# Editing a nanobody against arsenate reductase

The target is bacterial arsenate reductase (glutaredoxin): MIKIYHNPRCQKSRTALAYVEERDENIEVVEYLKNPPTAKELKEVLQLLKMKPMDIIRKKETLYIDSYKDKEFTDAQWISILAEHPVLIERPILINKNKAVIARDEATLKSF

The starting nanobody, numbered sequentially along its chain: EVQLVESGGGLVQAGGSLRLSCVASGITISTHFMAWYRQPPGNERDWVATIYRRYPFYADSVKGRFTVSRDNAKNTLYLQMNSLEPEDTATYYCWDDAHEIWGQGTLVTVSS

Predicted complex (target, then binder):
């Protein structure tokens, strides 16, 4: 079972979905902008990514720049912010039992 | 050579329905990301819907009203448009993500 946090408007997200589908995997597609992960789900994903919440923020988003840049929050607070504002979550995220990756380049995608 | 030909546009009253078709030649659409875009008069092209294998995706503005589908035997992409509103007025374009090509467009006019 592979889960993908997918944005259909994102080319890198489409490339990742095609890659895993071509490998004949059982795929669960989550459109995270419509069905955002809960804070609990994000915490689990971050553990699999081995990343902090700040590492998965899309820092060029207007919402981040206007409302969150230069502010200090705990990891738990950042996770809550990401769950409430899923546009801030970097994509795509590929998840299986053992690991997760943010598959934004070919090398990362192929290593999954 | 790869060609996409849209048809099915026309004039329809608000609340009505239309079905658009996009016939592909020179490619097999069943394994590619295919999309519908629309260009309202005087505006940029906007994404409407995408289909990849069994996975349809929709813009929020059309979800629940529009259905993207395909007939692999006819190598044809469809857009079923229900509950049409005047703001749906646009030229509708078919897009093949793999070859980065557009069709010629088909005009949909929704009158009040």
């Amino acid at each position: 079972m592979i889960k993908i946090y997918h944005n259909p408007r994102c080319q890198k997200s489409r490339t990742a979905l095609a890659y895993v589908e071509e490998r004949d995997e059982n795929i669960e597609v989550v459109e995270y902008l419509k069905n955002p992960p809960t804070a609990k789900e994000l915490k689990e994903v971050l553990q699999l990514l081995k990343m902090k919440p700040m590492d998965i923020i899309r820092k060029k988003e207007t919402l981040y720049i206007d409302s969150y840049k230069d502010k200090e929050f705990t990891d738990a607070q950042w996770i809550s912010i990401l769950a409430e504002h899923p546009v801030l979550i970097e994509r795509p995220i590929l998840i299986n039992k053992n690991k997760a990756v943010i598959a934004r380049d070919e090398a990362t995608l192929k290593s999954f | 050579e790869v060609q996409l030909v849209e048809s099915g546009g026309g004039l329809v009253q608000a609340g009505g329905s239309l079905r658009l078709s996009c016939v592909a030649s020179g490619i097999t659409i069943s394994t590619h990301f295919m999309a519908w875009y629309r260009q309202p008069p005087g505006n940029e092209r906007d994404w409407v819907a995408t289909i990849y294998r069994r996975y349809p995706f929709y813009a929020d503005s059309v979800k629940g009203r529009f259905t993207v589908s395909r007939d692999n035997a006819k190598n044809t992409l469809y857009l079923q448009m229900n509950s049409l509103e005047p703001e749906d007025t646009a030229t509708y374009y078919c897009w093949d993500d793999a070859h980065e090509i557009w069709g010629q467009g088909t005009l949909v006019t929704v009158s009040s």

All structures and binding outcomes here are computed, not measured.

## Round 1: F33->Q/Y52->F

The modelled interface after F33->Q/Y52->F is plausibly far less stable. In the starting baseline, F33 in CDR1 lies against target R14 and L17, while Y52 in CDR2 covers target L17, A18 and E21. The variant has no reliable pose, and the two edits' effects cannot be separated.

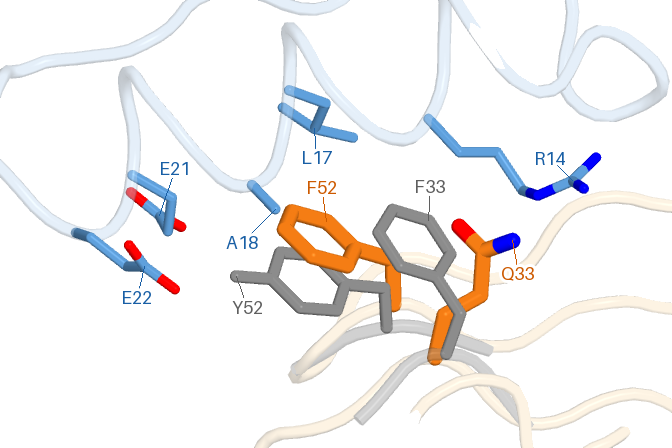
F33->Q/Y52->F overlaid on the baseline pose, with old side chains gray, new ones orange and target R14, L17, A18, E21 and E22 blue. The close-ups each come from a single predicted structure, whose polar contacts are dashed; the text goes by what most predictions agree on, which may be fewer bonds.

## Round 2: A98->K

Given A98->K, the variant is expected to fall far short of the baseline in binding. A98 in CDR3 has no consistent target contact, so contacts do not explain the drop.

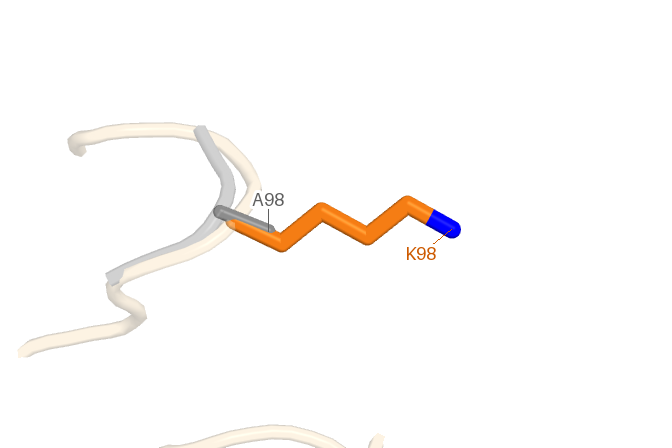
A98->K on the baseline pose, with no target residue near enough to draw.

## Round 3: F33->Q/E100->K

For F33->Q/E100->K, the predicted verdict is a greatly impaired binder. E100 in CDR3 has no regular target partner. As in round 1, losing the F33 ring from the target helix is a possible cause.

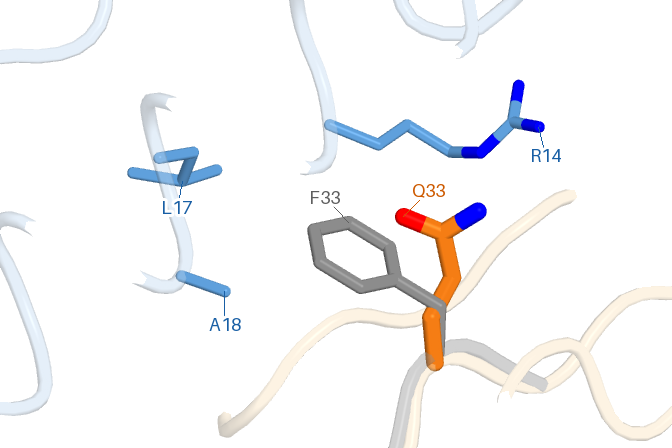
F33->Q on the baseline pose beside target R14, L17 and A18.

## Round 4: R54->W

R54->W is predicted to leave the nanobody a much weaker binder. R54 in CDR2 forms a salt bridge with target E21. Bulky, neutral tryptophan cannot pair with that charge, which may be why no dependable pose emerges.

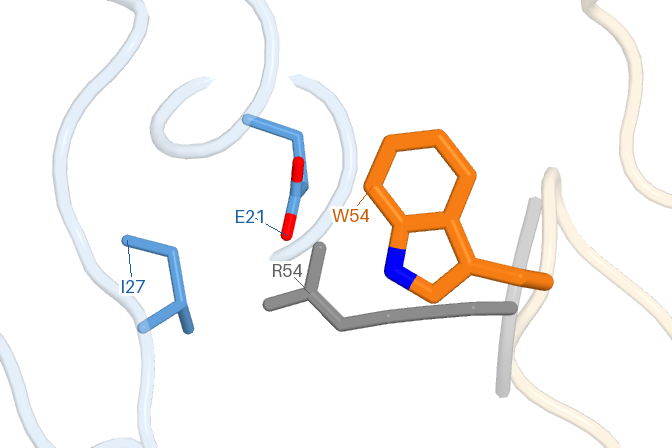
R54->W with target E21 and I27.

## Round 5: F57->V

F57->V is expected to lower affinity sharply. The F57 ring in CDR2 touches target H6, P8, L17, V29 and E31. Valine is also hydrophobic, but probably too short to span this patch.

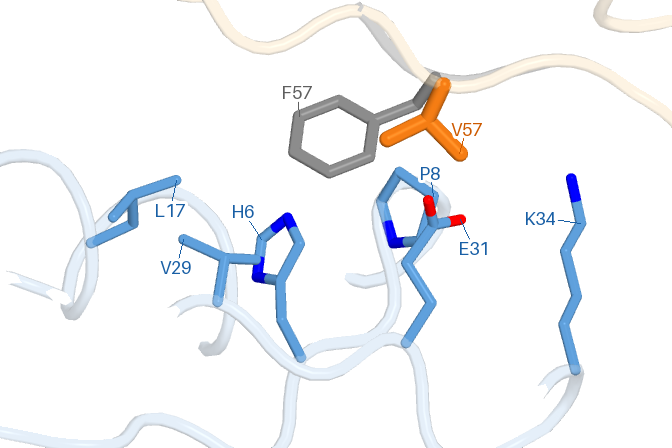
F57->V on the baseline pose among target H6, P8, L17, V29 and E31.

## Round 6: R53->K/A98->K

After R53->K/A98->K, the modelled interface is plausibly more stable. K53 in CDR2 rests against target E21 as arginine did, K98 finds no lasting partner, and binder Y52 loses touch with target L17. Since A98->K alone fares badly, R53->K makes the difference from round 2, though the contacts do not show why. Both edits enter the baseline.

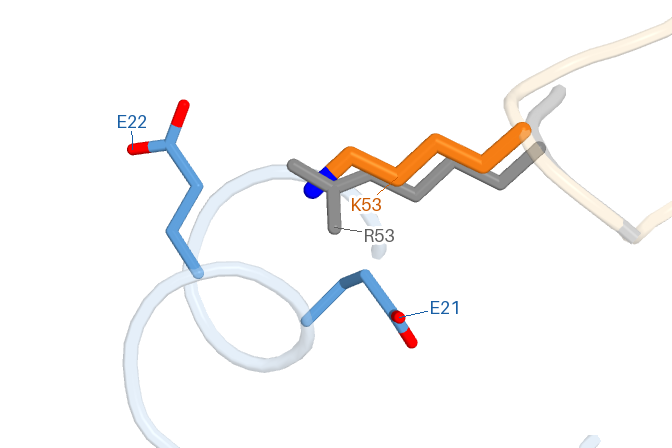
R53->K with target E21 and E22.

## Round 7: Y52->F/E100->K

With Y52->F/E100->K, binding is expected to fall well below the baseline. The edits remove a hydroxyl from the ring beside target A18 and E21 and reverse a CDR3 charge that has no steady partner. The variant cannot be placed reliably, leaving the cause open.

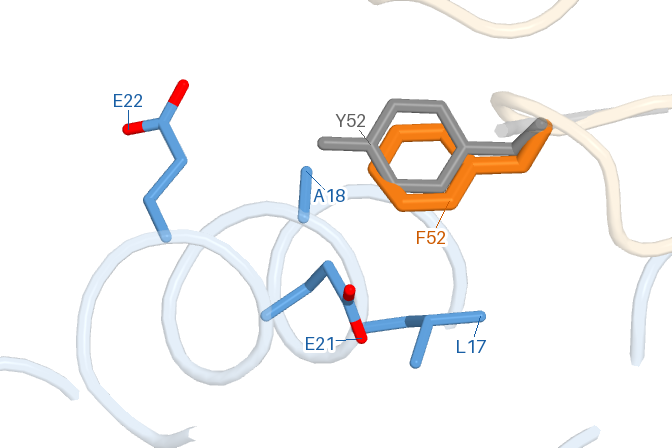
Y52->F on the baseline pose near target L17, A18, E21 and E22.

## Round 8: F33->Q

The computed verdict on F33->Q alone is a severely impaired binder. Flexible, polar glutamine replaces the ring lying on target R14 and L17, and the pose becomes uncertain. This baseline appears to depend on that packing.

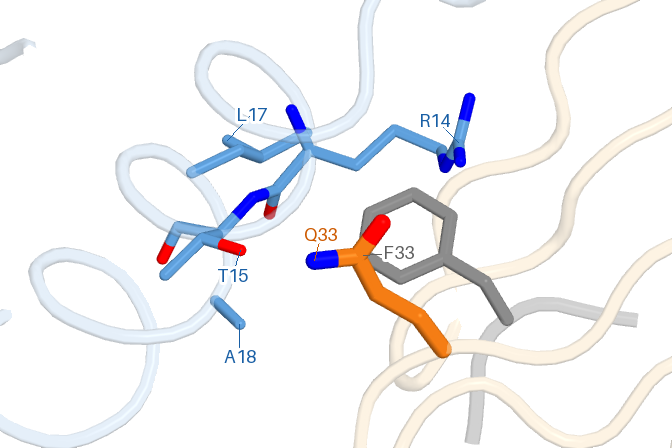
F33->Q with target R14, T15, L17 and A18.

## Round 9: K53->R/H99->N

K53->R/H99->N leaves the nanobody about as good a binder in the prediction. Either basic residue at 53 leans on target E21, binder Y52 regains target L17, and position 99 in CDR3 still makes no consistent contact. Lysine at 53 thus seems dispensable when N99 is present. The baseline keeps K53 and H99.

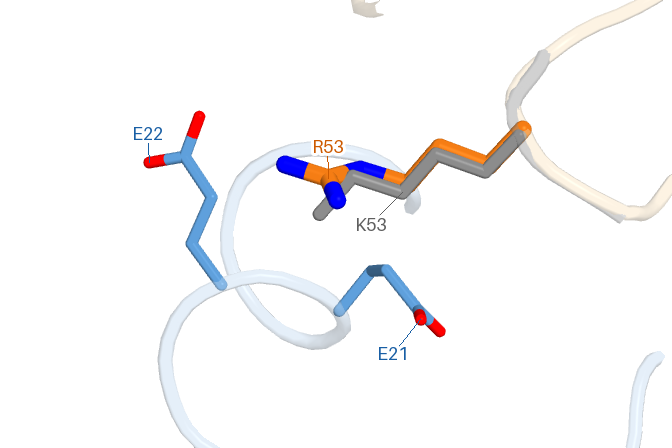
K53->R with target E21 and E22.

## Round 10: Y52->F/F57->W/D97->E

Y52->F/F57->W/D97->E is expected to reduce affinity greatly. Besides trimming the ring beside target A18 and E21, it enlarges the widely contacting F57 and lengthens D97, the CDR3 salt-bridge partner of target R14. These conservative edits may spoil the fit, but no trustworthy pose shows which matters.

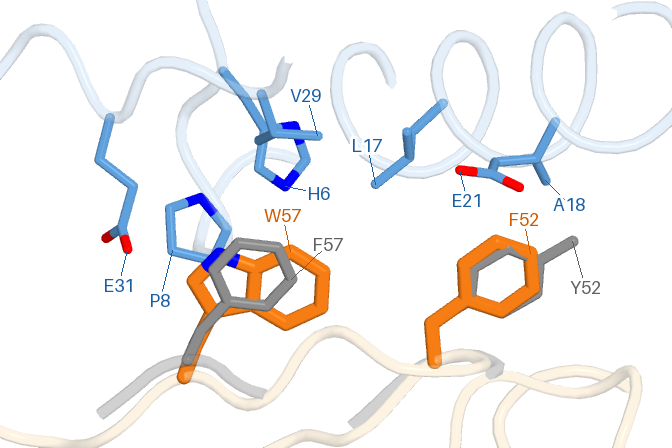
F57->W and Y52->F with target H6, P8, L17, A18, E21, V29 and E31.

## Round 11: Y52->F/P56->I/E100->K

The predicted interface after Y52->F/P56->I/E100->K is plausibly more stable. F52 keeps the packing against target A18 and E21. K100 gains a hydrogen bond to target Q11, although it sits near the like charge of target R14.

Only P56->I distinguishes this variant from round 7, yet neither residue at this CDR2 position steadily touches the target. Removing proline's backbone constraint may help the neighbouring binder Y55 and F57 settle. All three edits are carried forward.

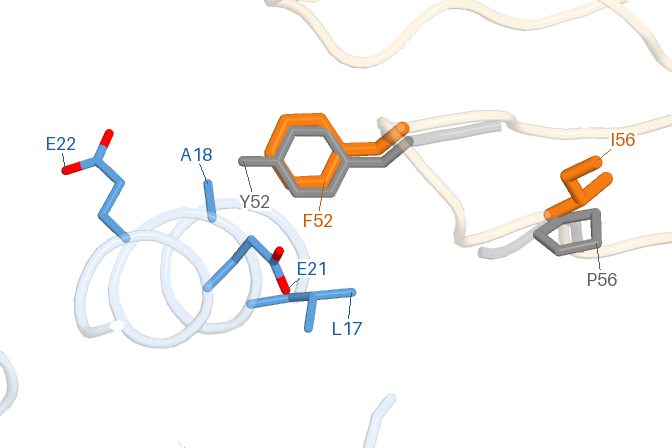
Y52->F and P56->I with target L17, A18, E21 and E22.

## Round 12: R54->I

Given R54->I, the variant is expected to bind far less well than the baseline. Isoleucine cannot maintain the salt bridge to target E21. Together with round 4, this suggests that hydrophobic bulk is no substitute for arginine's long, charged side chain.

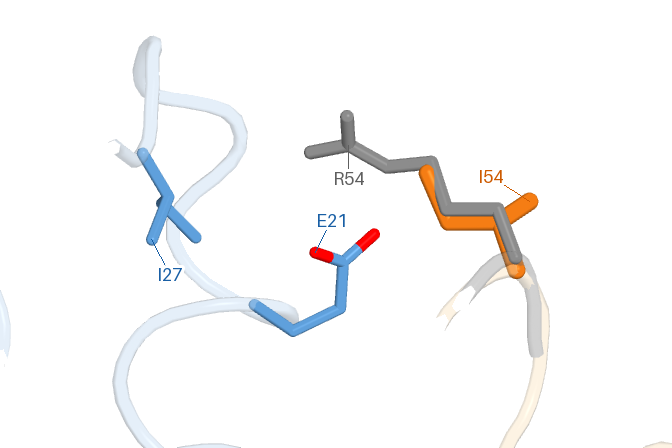
R54->I on the baseline pose beside target E21 and I27.

## Round 13: Y55->V

For Y55->V, the prediction is a heavily impaired binder. Y55 in CDR2 lies across target L17, E21 and V29 and hydrogen-bonds to that glutamate. Valine lacks both the reach and the hydroxyl, and either loss could matter.

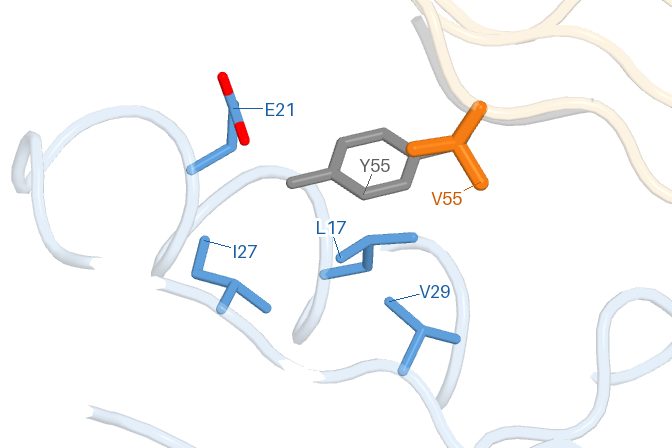
Y55->V on the baseline pose with target L17, E21, I27 and V29.

## Round 14: H32->N

H32->N is predicted to leave a roughly equivalent binder. Neither side chain at this CDR1 position consistently meets the target, which fits the neutral result. The baseline retains H32.

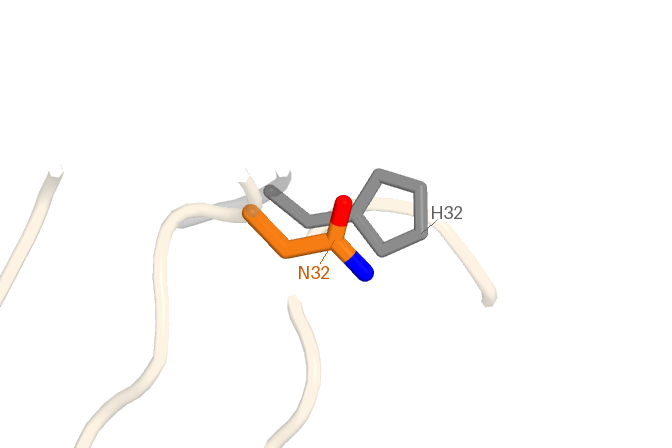
H32->N, with no target residue close enough to show.

## Round 15: F57->S/Y58->E

F57->S/Y58->E is expected to cut affinity steeply. S57 still touches target P8 and hydrogen-bonds to target E31, but gives up target H6, L17 and V29. Position 58 in CDR2 keeps its backbone hydrogen bond to target K34, and binder D97 gains a hydrogen bond to target Q11. The new polar contacts probably cannot repay the lost packing, though Y58->E may also contribute.

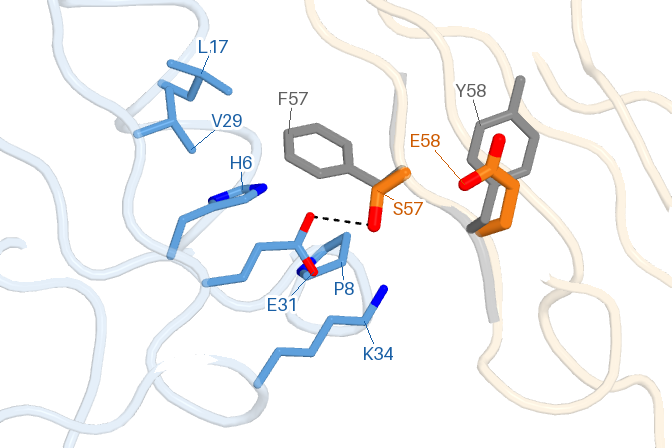
F57->S/Y58->E with target H6, P8, L17, V29, E31 and K34.

## Round 16: Y55->R/F57->Q

After Y55->R/F57->Q, the computed interface is plausibly much less stable. Both original rings cover target L17 and V29. Charged or polar replacements likely suit these hydrophobic residues poorly, and no clear pose remains.

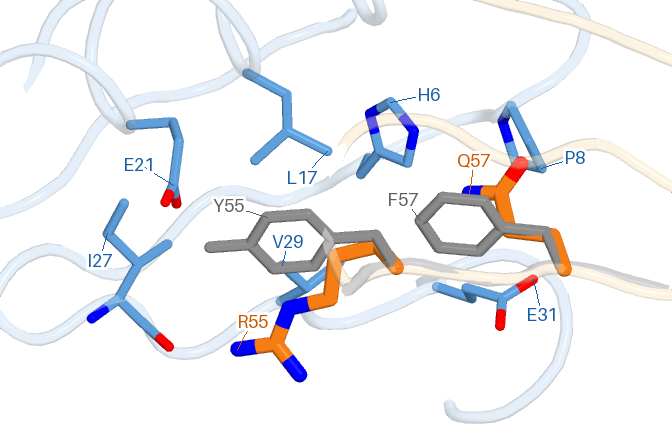
Y55->R/F57->Q on the baseline pose near target P8, L17, E21 and V29.

## Round 17: F33->Q

Given F33->Q, the variant is expected to surpass the current baseline in binding. Q33 gives up target L17 but stays against target R14 and hydrogen-bonds to its backbone. Elsewhere, binder framework residue D46 gains a salt bridge to target R9, binder R54 a hydrogen bond to the target I27 backbone, and binder D97 one to target Q11. Binder K100 no longer sits close to target R14.

The same edit is strongly unfavourable in round 8, and only Y52->F/P56->I/E100->K separates the two backgrounds. Those edits may allow a slightly different seating in which the glutamine amide finds a partner. F33->Q joins the baseline.

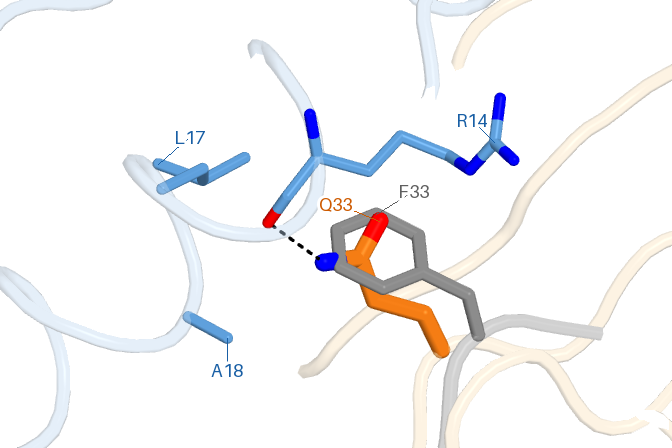
F33->Q with target R14, L17 and A18.

## Round 18: K53->R/Y55->E/D97->S

The predicted verdict on K53->R/Y55->E/D97->S is a much poorer binder. Baseline K53 now forms a salt bridge with target E21, and arginine keeps that charge. However, E55 would put an acid beside the same glutamate, and S97 cannot form the salt bridge to target R14. These two are the likelier causes, though neither is isolated.

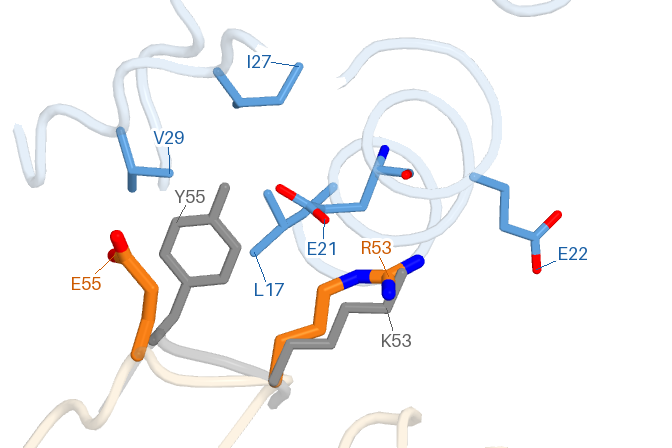
Y55->E and K53->R on the baseline pose with target L17, E21, E22, I27 and V29.

## Round 19: Y55->G/F57->P

Y55->G/F57->P is predicted to leave a far weaker binder. Both rings over target L17 and V29 disappear, and glycine and proline may also distort CDR2. The pose is unresolved and the baseline stands.

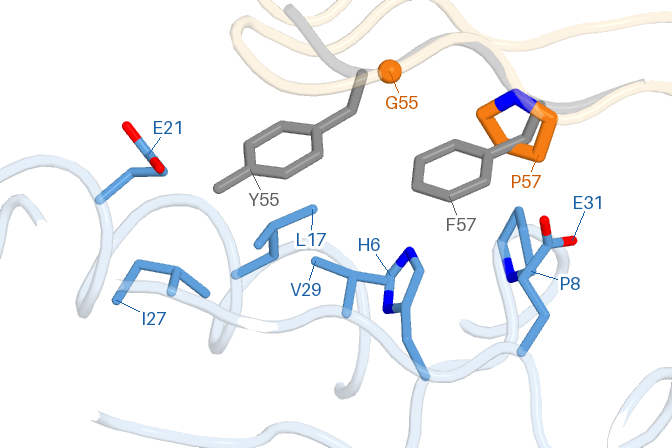
Y55->G/F57->P on the baseline pose near target H6, P8, L17, E21 and V29.

## Final design and target preferences

The best design comes from round 17, carries F33->Q/Y52->F/R53->K/P56->I/A98->K/E100->K, and is predicted to bind far better than the start: EVQLVESGGGLVQAGGSLRLSCVASGITISTHQMAWYRQPPGNERDWVATIFKRYIFYADSVKGRFTVSRDNAKNTLYLQMNSLEPEDTATYYCWDDKHKIWGQGTLVTVSS

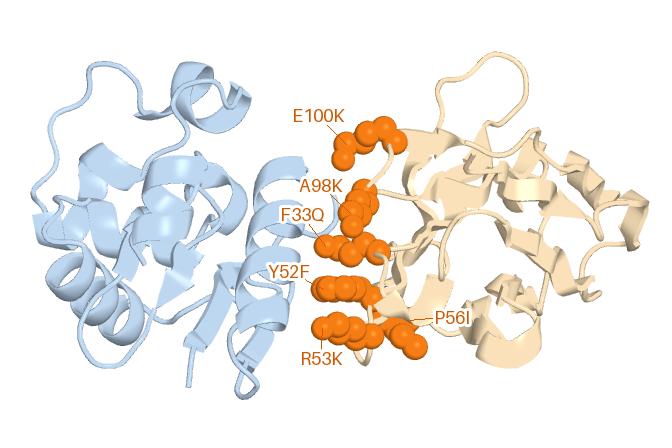
The final complex, with the target pale blue, the binder pale orange and side chains that differ from the start as orange spheres.

The predictions favor an aromatic CDR2 core: binder Y55 and F57 over target L17 and V29, with F52 against target L17, A18 and E21. Complementary polar groups surround it. Binder K53 pairs with target E21, R54 reaches the target I27 backbone, D97 pairs with target R14, and both D97 and K100 hydrogen-bond to target Q11. In the binder framework, W47 covers target P8 and R9, while D46 and D60 pair with target R9 and K34, respectively.

The predictions disfavor small or non-aromatic residues at binder positions 55 and 57 and hydrophobic replacements at 54. Other preferences depend on context: F52 with K100 is favored only alongside I56, and Q33 only once all three are present, so avoid transferring these edits individually.